# A minibinder for ribosomal protein L22

The target is 50S ribosomal protein L22 from Candidatus Aenigmatarchaeota archaeon.

Target sequence: MKTAIAKVTNAAISLKTSRLLLKEIKGKKVGSAKKLLEGMISKKRDIDGQYHTKTTKEILDIVKSAEANAKNKTMNVDRLFIRNARADKAEKRMLAKSRTPHRGRIGKSASIEIVVEER

Starting binder sequence: GYEEEVRRDAEYYARRVIRTIINMKIKDRRAFMEQRIEWEREDRKDMYPPEIAKEALDLAIEIMYELYPEVFQ

Predicted complex (target, then binder):
């Protein structure tokens, strides 16, 4: 069974929101997942009354990367499904933490992994 | 196993819909639920494995009416 992976480490997006969106797309055809995420960006769709635009754009980019990786492996993109989609707490990078007065300077970050497979 | 996955997914989805109805003070609650189920059925029609996806949504509807009847009165 052929698979392709896209991973982004330390994306500046909320872990909670990422897990919500990833749960919504897991198991779907890649085309259907992209359509859902694009609908949220254009505000034609929502999840629980929320659009989560920043996180949705980031996850859509990762899905597109997994799809591109699958194309490079000569997979049929019309048969690609999101086999696994996970978000993990990212290792924090310090931005002069003790000296910065702004809240949320490195606040929310997540590492995202999306695995697609041809079925 | 399989039945546990179906029930877990169904309970998760049911809680999300109920929470949204309450928090956003949705007035036409049955219509709201029906629209969200229809969106999800369309999104899941190509979802693998399809029988789990379909059974979970059917069960979620039952869970909402059984455990949260006051929401849909």
């Amino acid at each position: 069974m052929k698979t392709a992976i896209a991973k982004v480490t330390n994306a500046a997006i909320s872990l909670k929101t990422s897990r919500l969106l990833l749960k919504e797309i897991k198991g779907k055809k890649v085309g259907s997942a992209k359509k859902l995420l694009e609908g949220m960006i254009s505000k034609k769709r929502d999840i629980d009354g929320q659009y989560h635009t920043k996180t949705t754009k980031e996850i859509l980019d990762i899905v597109k990367s997994a799809e591109a990786n699958a194309k490079n492996k000569t997979m049929n993109v019309d048969r690609l499904f999101i086999r696994n989609a996970r978000a993990d707490k990212a290792e924090k990078r310090m931005l002069a933490k003790s000296r910065t007065p702004h809240r949320g300077r490195i606040g929310k970050s997540a590492s995202i992994e999306i695995v697609v497979e041809e079925r | 196993g399989y039945e546990e996955e179906v029930r877990r997914d169904a309970e998760y989805y049911a809680r999300r819909v109920i929470r949204t109805i309450i928090n956003m003070k949705i007035k036409d609650r049955r219509a709201f639920m029906e629209q969200r189920i229809e969106w999800e059925r369309e999104d899941r029609k190509d979802m693998y494995p399809p029988e789990i996806a379909k059974e979970a949504l059917d069960l979620a509807i039952e869970i909402m009416y059984e455990l949260y009847p006051e929401v849909f009165q």

All structures and binding effects described here are computed, and would have to be confirmed by experiment.

1. The variant R16S+R44K is predicted to bind worse than the starting design. Arg16, on the binder's first helix, forms a salt bridge with target Glu24 and rests against target Asp48, while Arg44, on the second helix, lies near the like charge of target Lys28. The variant cannot be placed reliably on the target. Serine is short and neutral, so a lost salt bridge is a plausible cause, although the two edits are not separated.

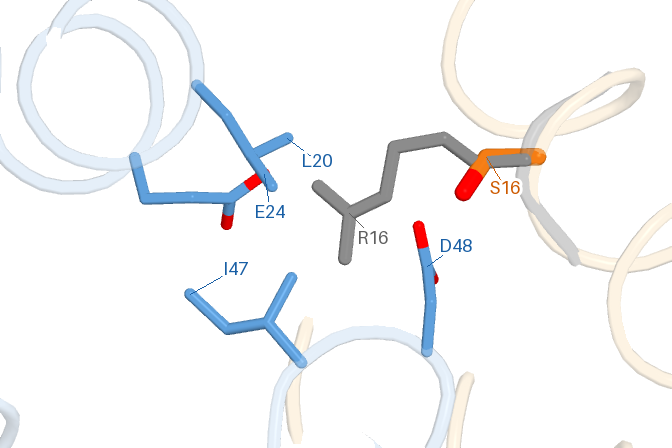
R16S laid onto the starting pose, with the old side chain gray, the new one orange and target Leu20, Glu24, Ile47 and Asp48 blue. Here and below, any dashes link polar atoms that lie close in one sampled model; some don't hold up in repeat predictions, and the text doesn't count them.

2. Y12D is computed to be unfavorable. Tyr12, on the first helix, lies against target Lys23, and no dependable binding geometry emerges with aspartate there. An acid might seem a natural partner for lysine, but lysine also has a long hydrocarbon stem, which tyrosine may cover as a small carboxylate cannot.

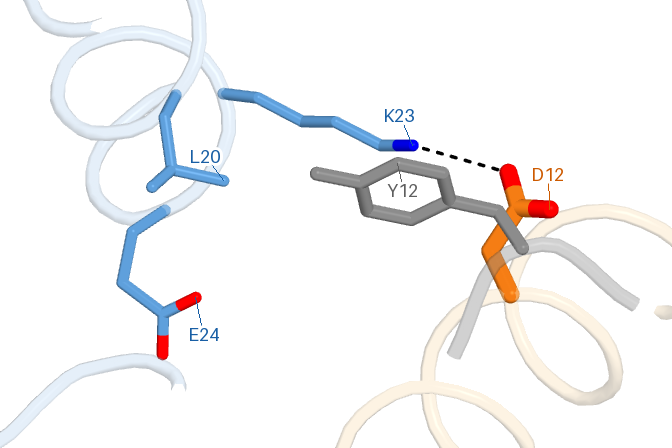
Y12D beside target Leu20, Lys23 and Glu24.

3. Together, R16T+R36L are predicted to be harmful. The edits remove two arginines that pair with target acids: Arg16 with Glu24, and second-helix Arg36 with Asp46. The new contacts are uncertain, but neither threonine nor leucine can form a salt bridge, and either loss could matter.

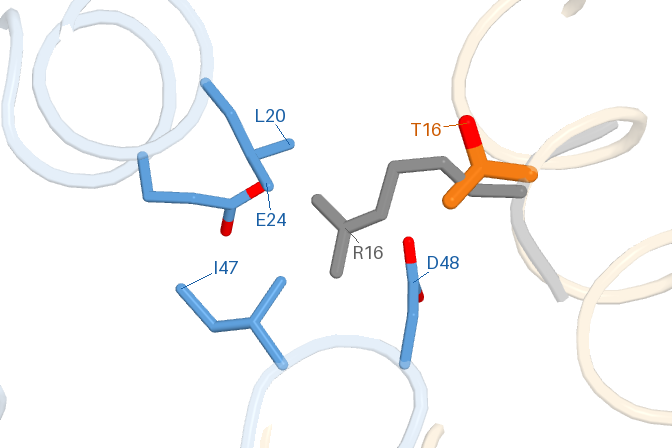
R16T overlaid on the starting pose, near target Leu20, Glu24, Ile47 and Asp48.

4. On its own, R36P is predicted to be damaging. It gives up the salt bridge to target Asp46 and leaves the binder's placement unresolved. Proline also lacks the backbone NH needed for helical hydrogen bonding, so the result may reflect a disturbed second helix as much as a missing contact.

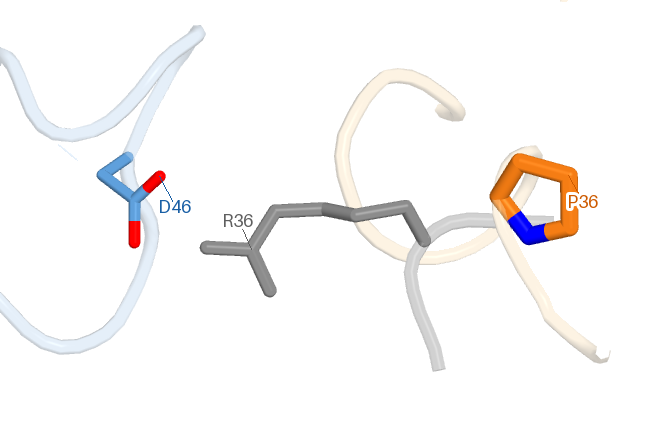
R36P laid onto the starting pose, with target Asp46.

5. E40R+M47F is predicted to bind worse. Second-helix Glu40 sits between opposite target charges, close to Glu24 and bridged to Lys28, so arginine could trade one repulsion for another. Met47, in the following loop, fits against target Gly27 and Lys28, where a rigid ring may be harder to accommodate. Without a trustworthy model of the variant complex, both explanations remain conjecture.

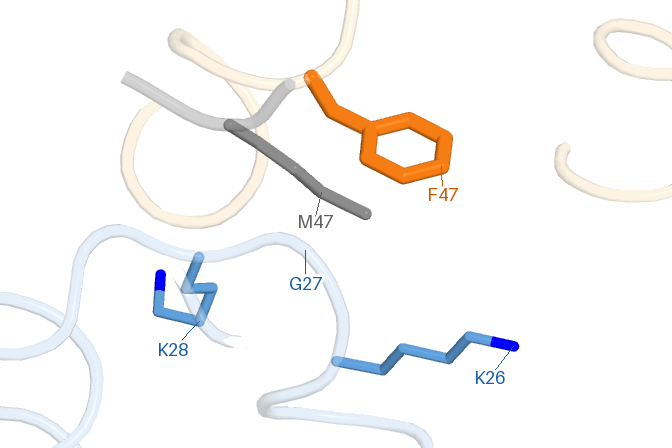
M47F next to target Lys26, Gly27 and Lys28.

6. The pair R36Q+E40P is computed to be unfavorable. In the current lead, these positions tie the second helix to target Asp46 and Lys28 through salt bridges. Both charges disappear, and the variant finds no well-defined position. A proline within the helix probably adds to the cost.

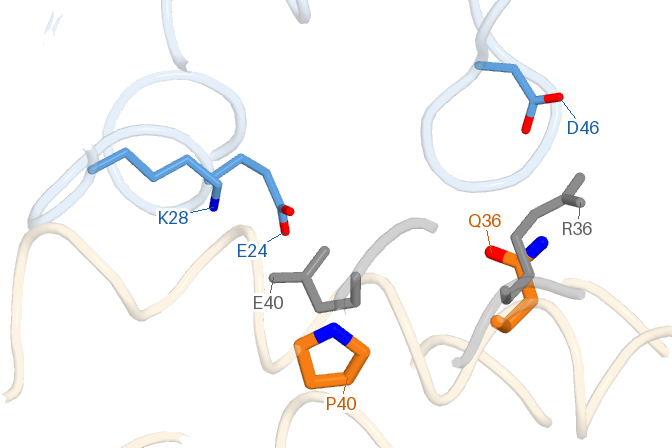
R36Q+E40P superimposed on the starting pose, with target Glu24, Lys28 and Asp46.

7. With Y12Q+D46N, the design is predicted to bind worse. Binder Tyr12 ordinarily meets target Lys23, and the binder's own Asp46, in a loop, meets target Lys29. Where the two amides would sit is unclear. Losing the tyrosine would fit the result for Y12D, though removing an acid beside a lysine could also contribute.

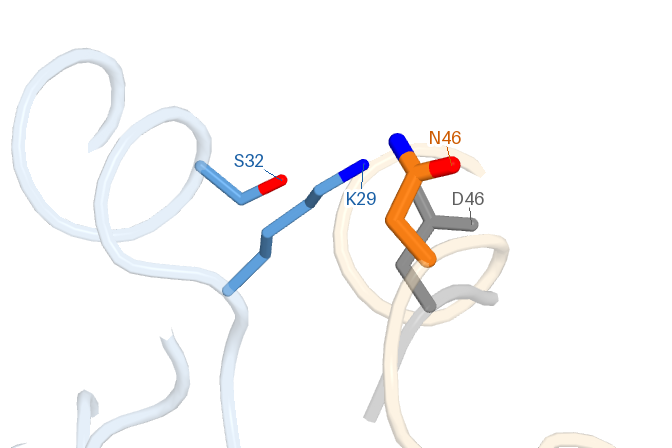
Binder edit D46N with target Lys29 and Ser32.

8. D9L+R16M+R36S is predicted to be harmful. First-helix Asp9 has no persistent partner, whereas the arginines pair with target Glu24 and Asp46. Methionine keeps much of arginine's reach without its charge, which hints that length is insufficient at position 16. Three simultaneous edits and an uncertain pose limit that inference.

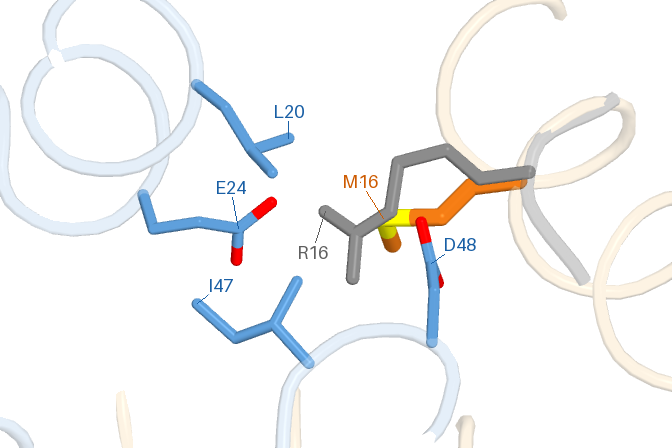
R16M set onto the starting pose among target Leu20, Glu24, Ile47 and Asp48.

9. The combination D9S+T20N+Y48F is computed to be unfavorable. Unlike Asp9, first-helix Thr20 holds a steady contact, touching and hydrogen bonding to target Asp48. Binder Tyr48, in the loop, leans on target Arg119 and forms a backbone hydrogen bond with target Gly27. Phenylalanine could in principle keep both, which casts some suspicion on T20N, but the variant's geometry is too doubtful to identify a cause.

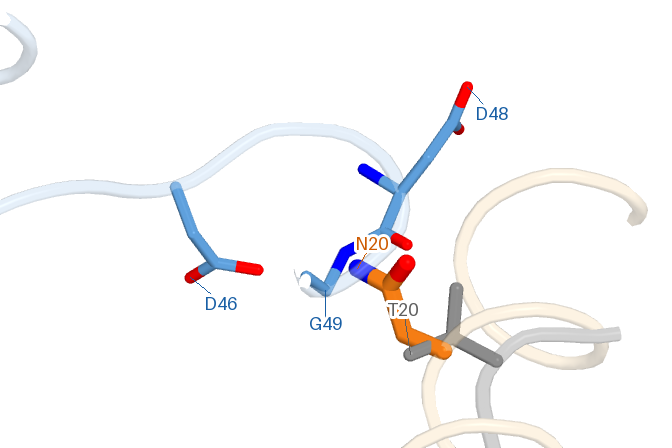
T20N alongside target Asp46, Asp48 and Gly49.

10. R41L+M47D is predicted to be damaging. Arg41, on the second helix, makes no lasting target contact, while Met47 covers target Gly27 and Lys28. No reliable arrangement is found for the variant. Aspartate is shorter than methionine and costly to remove from water, so it may suit this packing site poorly despite the nearby positive charges.

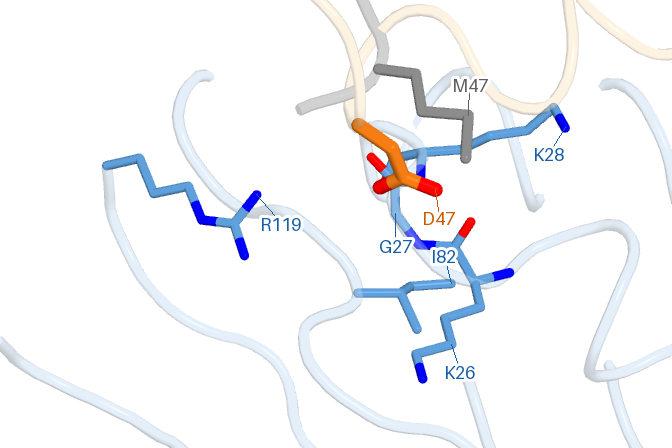
M47D laid onto the starting pose, with target Lys26, Gly27, Lys28, Ile82 and Arg119.

11. Binding is predicted to be worse with D43N+D46I. Second-helix Asp43 lies against target Lys28 and forms a salt bridge with target Arg45, while binder Asp46 touches target Lys29. The replacements cannot be located with confidence, but removing two acids probably weakens the match to this basic patch.

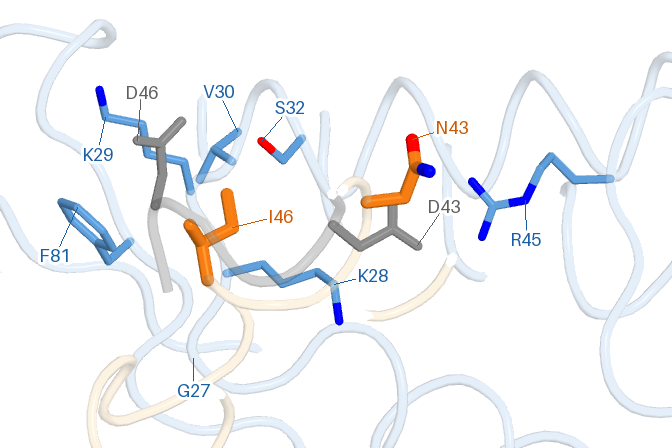
D43N+D46I overlaid on the starting pose, with target residues including Lys28, Lys29 and Arg45.

12. The edit Y12F is predicted to be harmful. It keeps the ring that meets target Lys23 and removes only the hydroxyl, yet the complex is no longer well defined. That packing contact does not explain the result. Taken with the aspartate and glutamine variants, it suggests that position 12 benefits from both the ring and its polar tip.

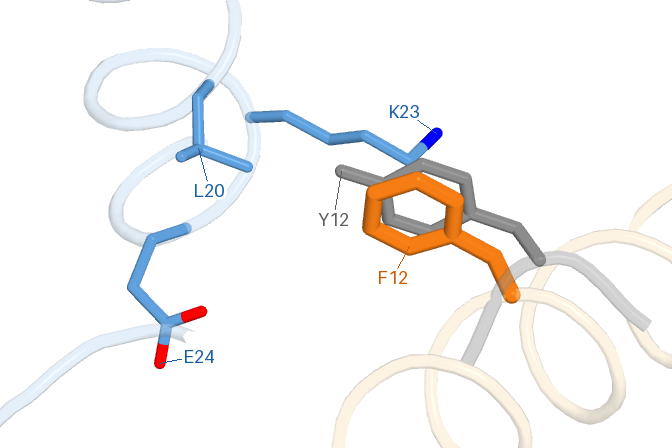
Y12F near target Leu20, Lys23 and Glu24.

13. R16Y is computed to be unfavorable, and the starting design remains the current lead. Tyrosine offers bulk and a hydrogen bond donor, but cannot replace the salt bridge to target Glu24, and its own contacts are unresolved. This single edit strengthens the inference that position 16, near target Glu24 and Asp48, needs a positive charge.

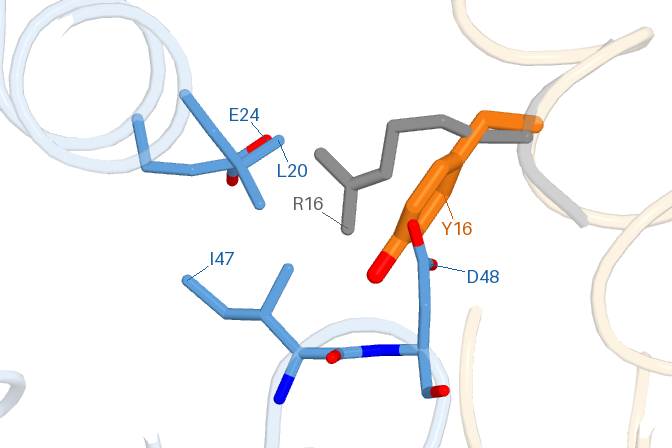
R16Y superimposed on the starting pose, with target Leu20, Glu24, Ile47 and Asp48.

14. R8E+F32Y+R36H is predicted to be advantageous and becomes the current lead. On the second helix, Phe32 has no steady partner, but Tyr32 touches and hydrogen bonds to target Asp46. His36 does the same, replacing arginine's salt bridge. Binder Arg16 also gains packing against target Glu24 and Ile47, while first-helix position 8 has no regular contact before or after. Two polar rings may hold the target's aspartate better than one flexible arginine, although no single edit can be credited.

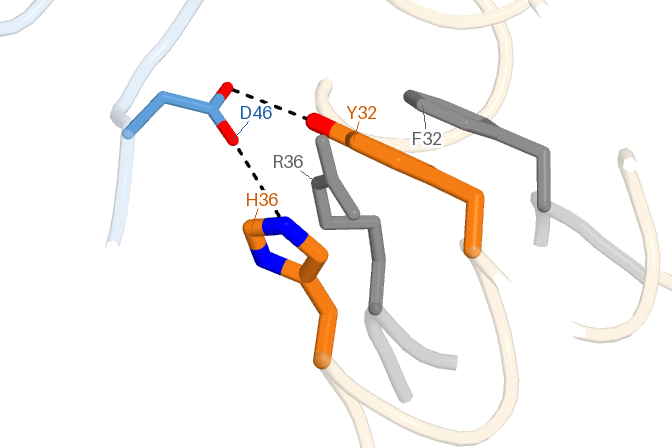
F32Y+R36H with target Asp46.

15. Added to that lead, R16K+P69E is predicted to bind better, and both edits are carried forward. Lys16 forms salt bridges with target Glu24 and Asp48 and rests on the latter, whereas Arg16 bridges to Glu24 and lies against it and Ile47. Position 69, on the third helix, has no steady target contact in either form. Binder Asp9 and Asp43 gain salt bridges to target Lys23 and Lys28, respectively. In exchange, binder Tyr12 loses a hydrogen bond to target Glu24, and binder Arg19 and Asp46 lose bridges to target Asp48 and Lys29. The result fits a need for positive charge at position 16, without isolating lysine's effect.

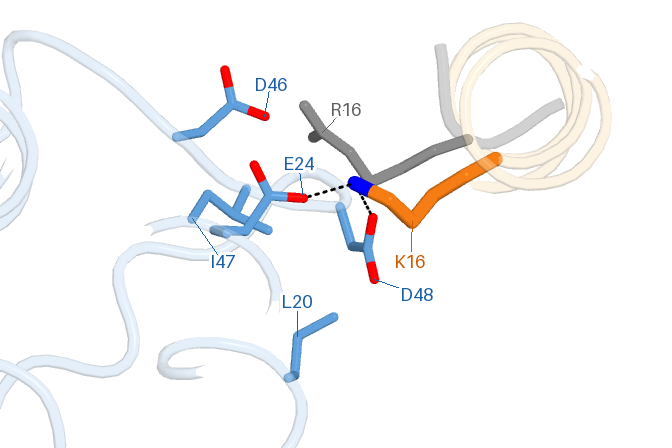
R16K among target Leu20, Glu24, Asp46, Ile47 and Asp48.

16. N23E is predicted to be helpful and is retained. Neither asparagine nor glutamate at this first-helix position touches the target consistently. Elsewhere, binder Lys16 gains a hydrogen bond to the backbone of target Ile47 while giving up its packing and salt bridge with target Asp48, and binder Asp9 loses its bridge to target Lys23. These contacts do not readily explain the gain, which may be indirect.

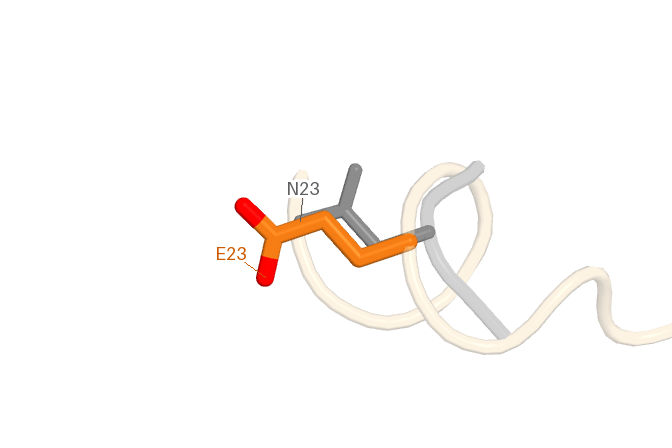
N23E, with no target residue close enough to be drawn.

The best design overall carries R8E+R16K+N23E+F32Y+R36H+P69E. It is predicted to bind far better than the starting design, and its interface is modelled with confidence.

Final binder sequence: GYEEEVREDAEYYARKVIRTIIEMKIKDRRAYMEQHIEWEREDRKDMYPPEIAKEALDLAIEIMYELYEEVFQ

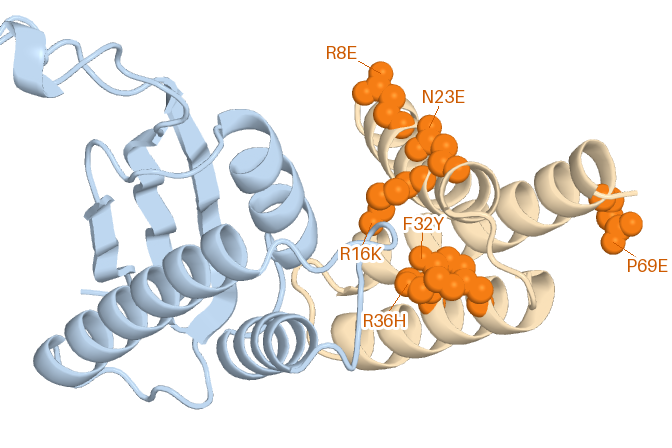
The whole final complex, with the target pale blue, the binder pale orange and the side chains that differ from the start as orange spheres.

Against this target, the predictions favor a binder that complements an acidic patch and a neighboring basic one. On the acidic side, they favor a positive residue at binder position 16, where lysine reaches target Glu24 and the backbone of Ile47. They also favor hydrogen bonding rings, Tyr32 and His36, around target Asp46. Along the first helix, the best design keeps Tyr12 against target Lys23, and Thr20 and Met24 against target Asp48 and Gly49.

On the basic side, the favored binder keeps its acids: Glu40 for target Lys28, Asp43 for target Lys28 and Arg45, and Asp46 beside target Lys29. Larger side chains supply the packing, with Trp39 on target Arg45, Met47 on target Gly27 and Lys28, and Tyr48 on target Phe81 and Arg119, its backbone bonded to Gly27. Support for these individual choices is less direct, since binder Met24 and Trp39 are never varied and many others change only in combination.

The predictions disfavor neutral residues at position 16, replacements for Tyr12 even as close as phenylalanine, and proline in the second helix. They also disfavor combinations that strip away the interface acids or put a ring or an acid in place of Met47.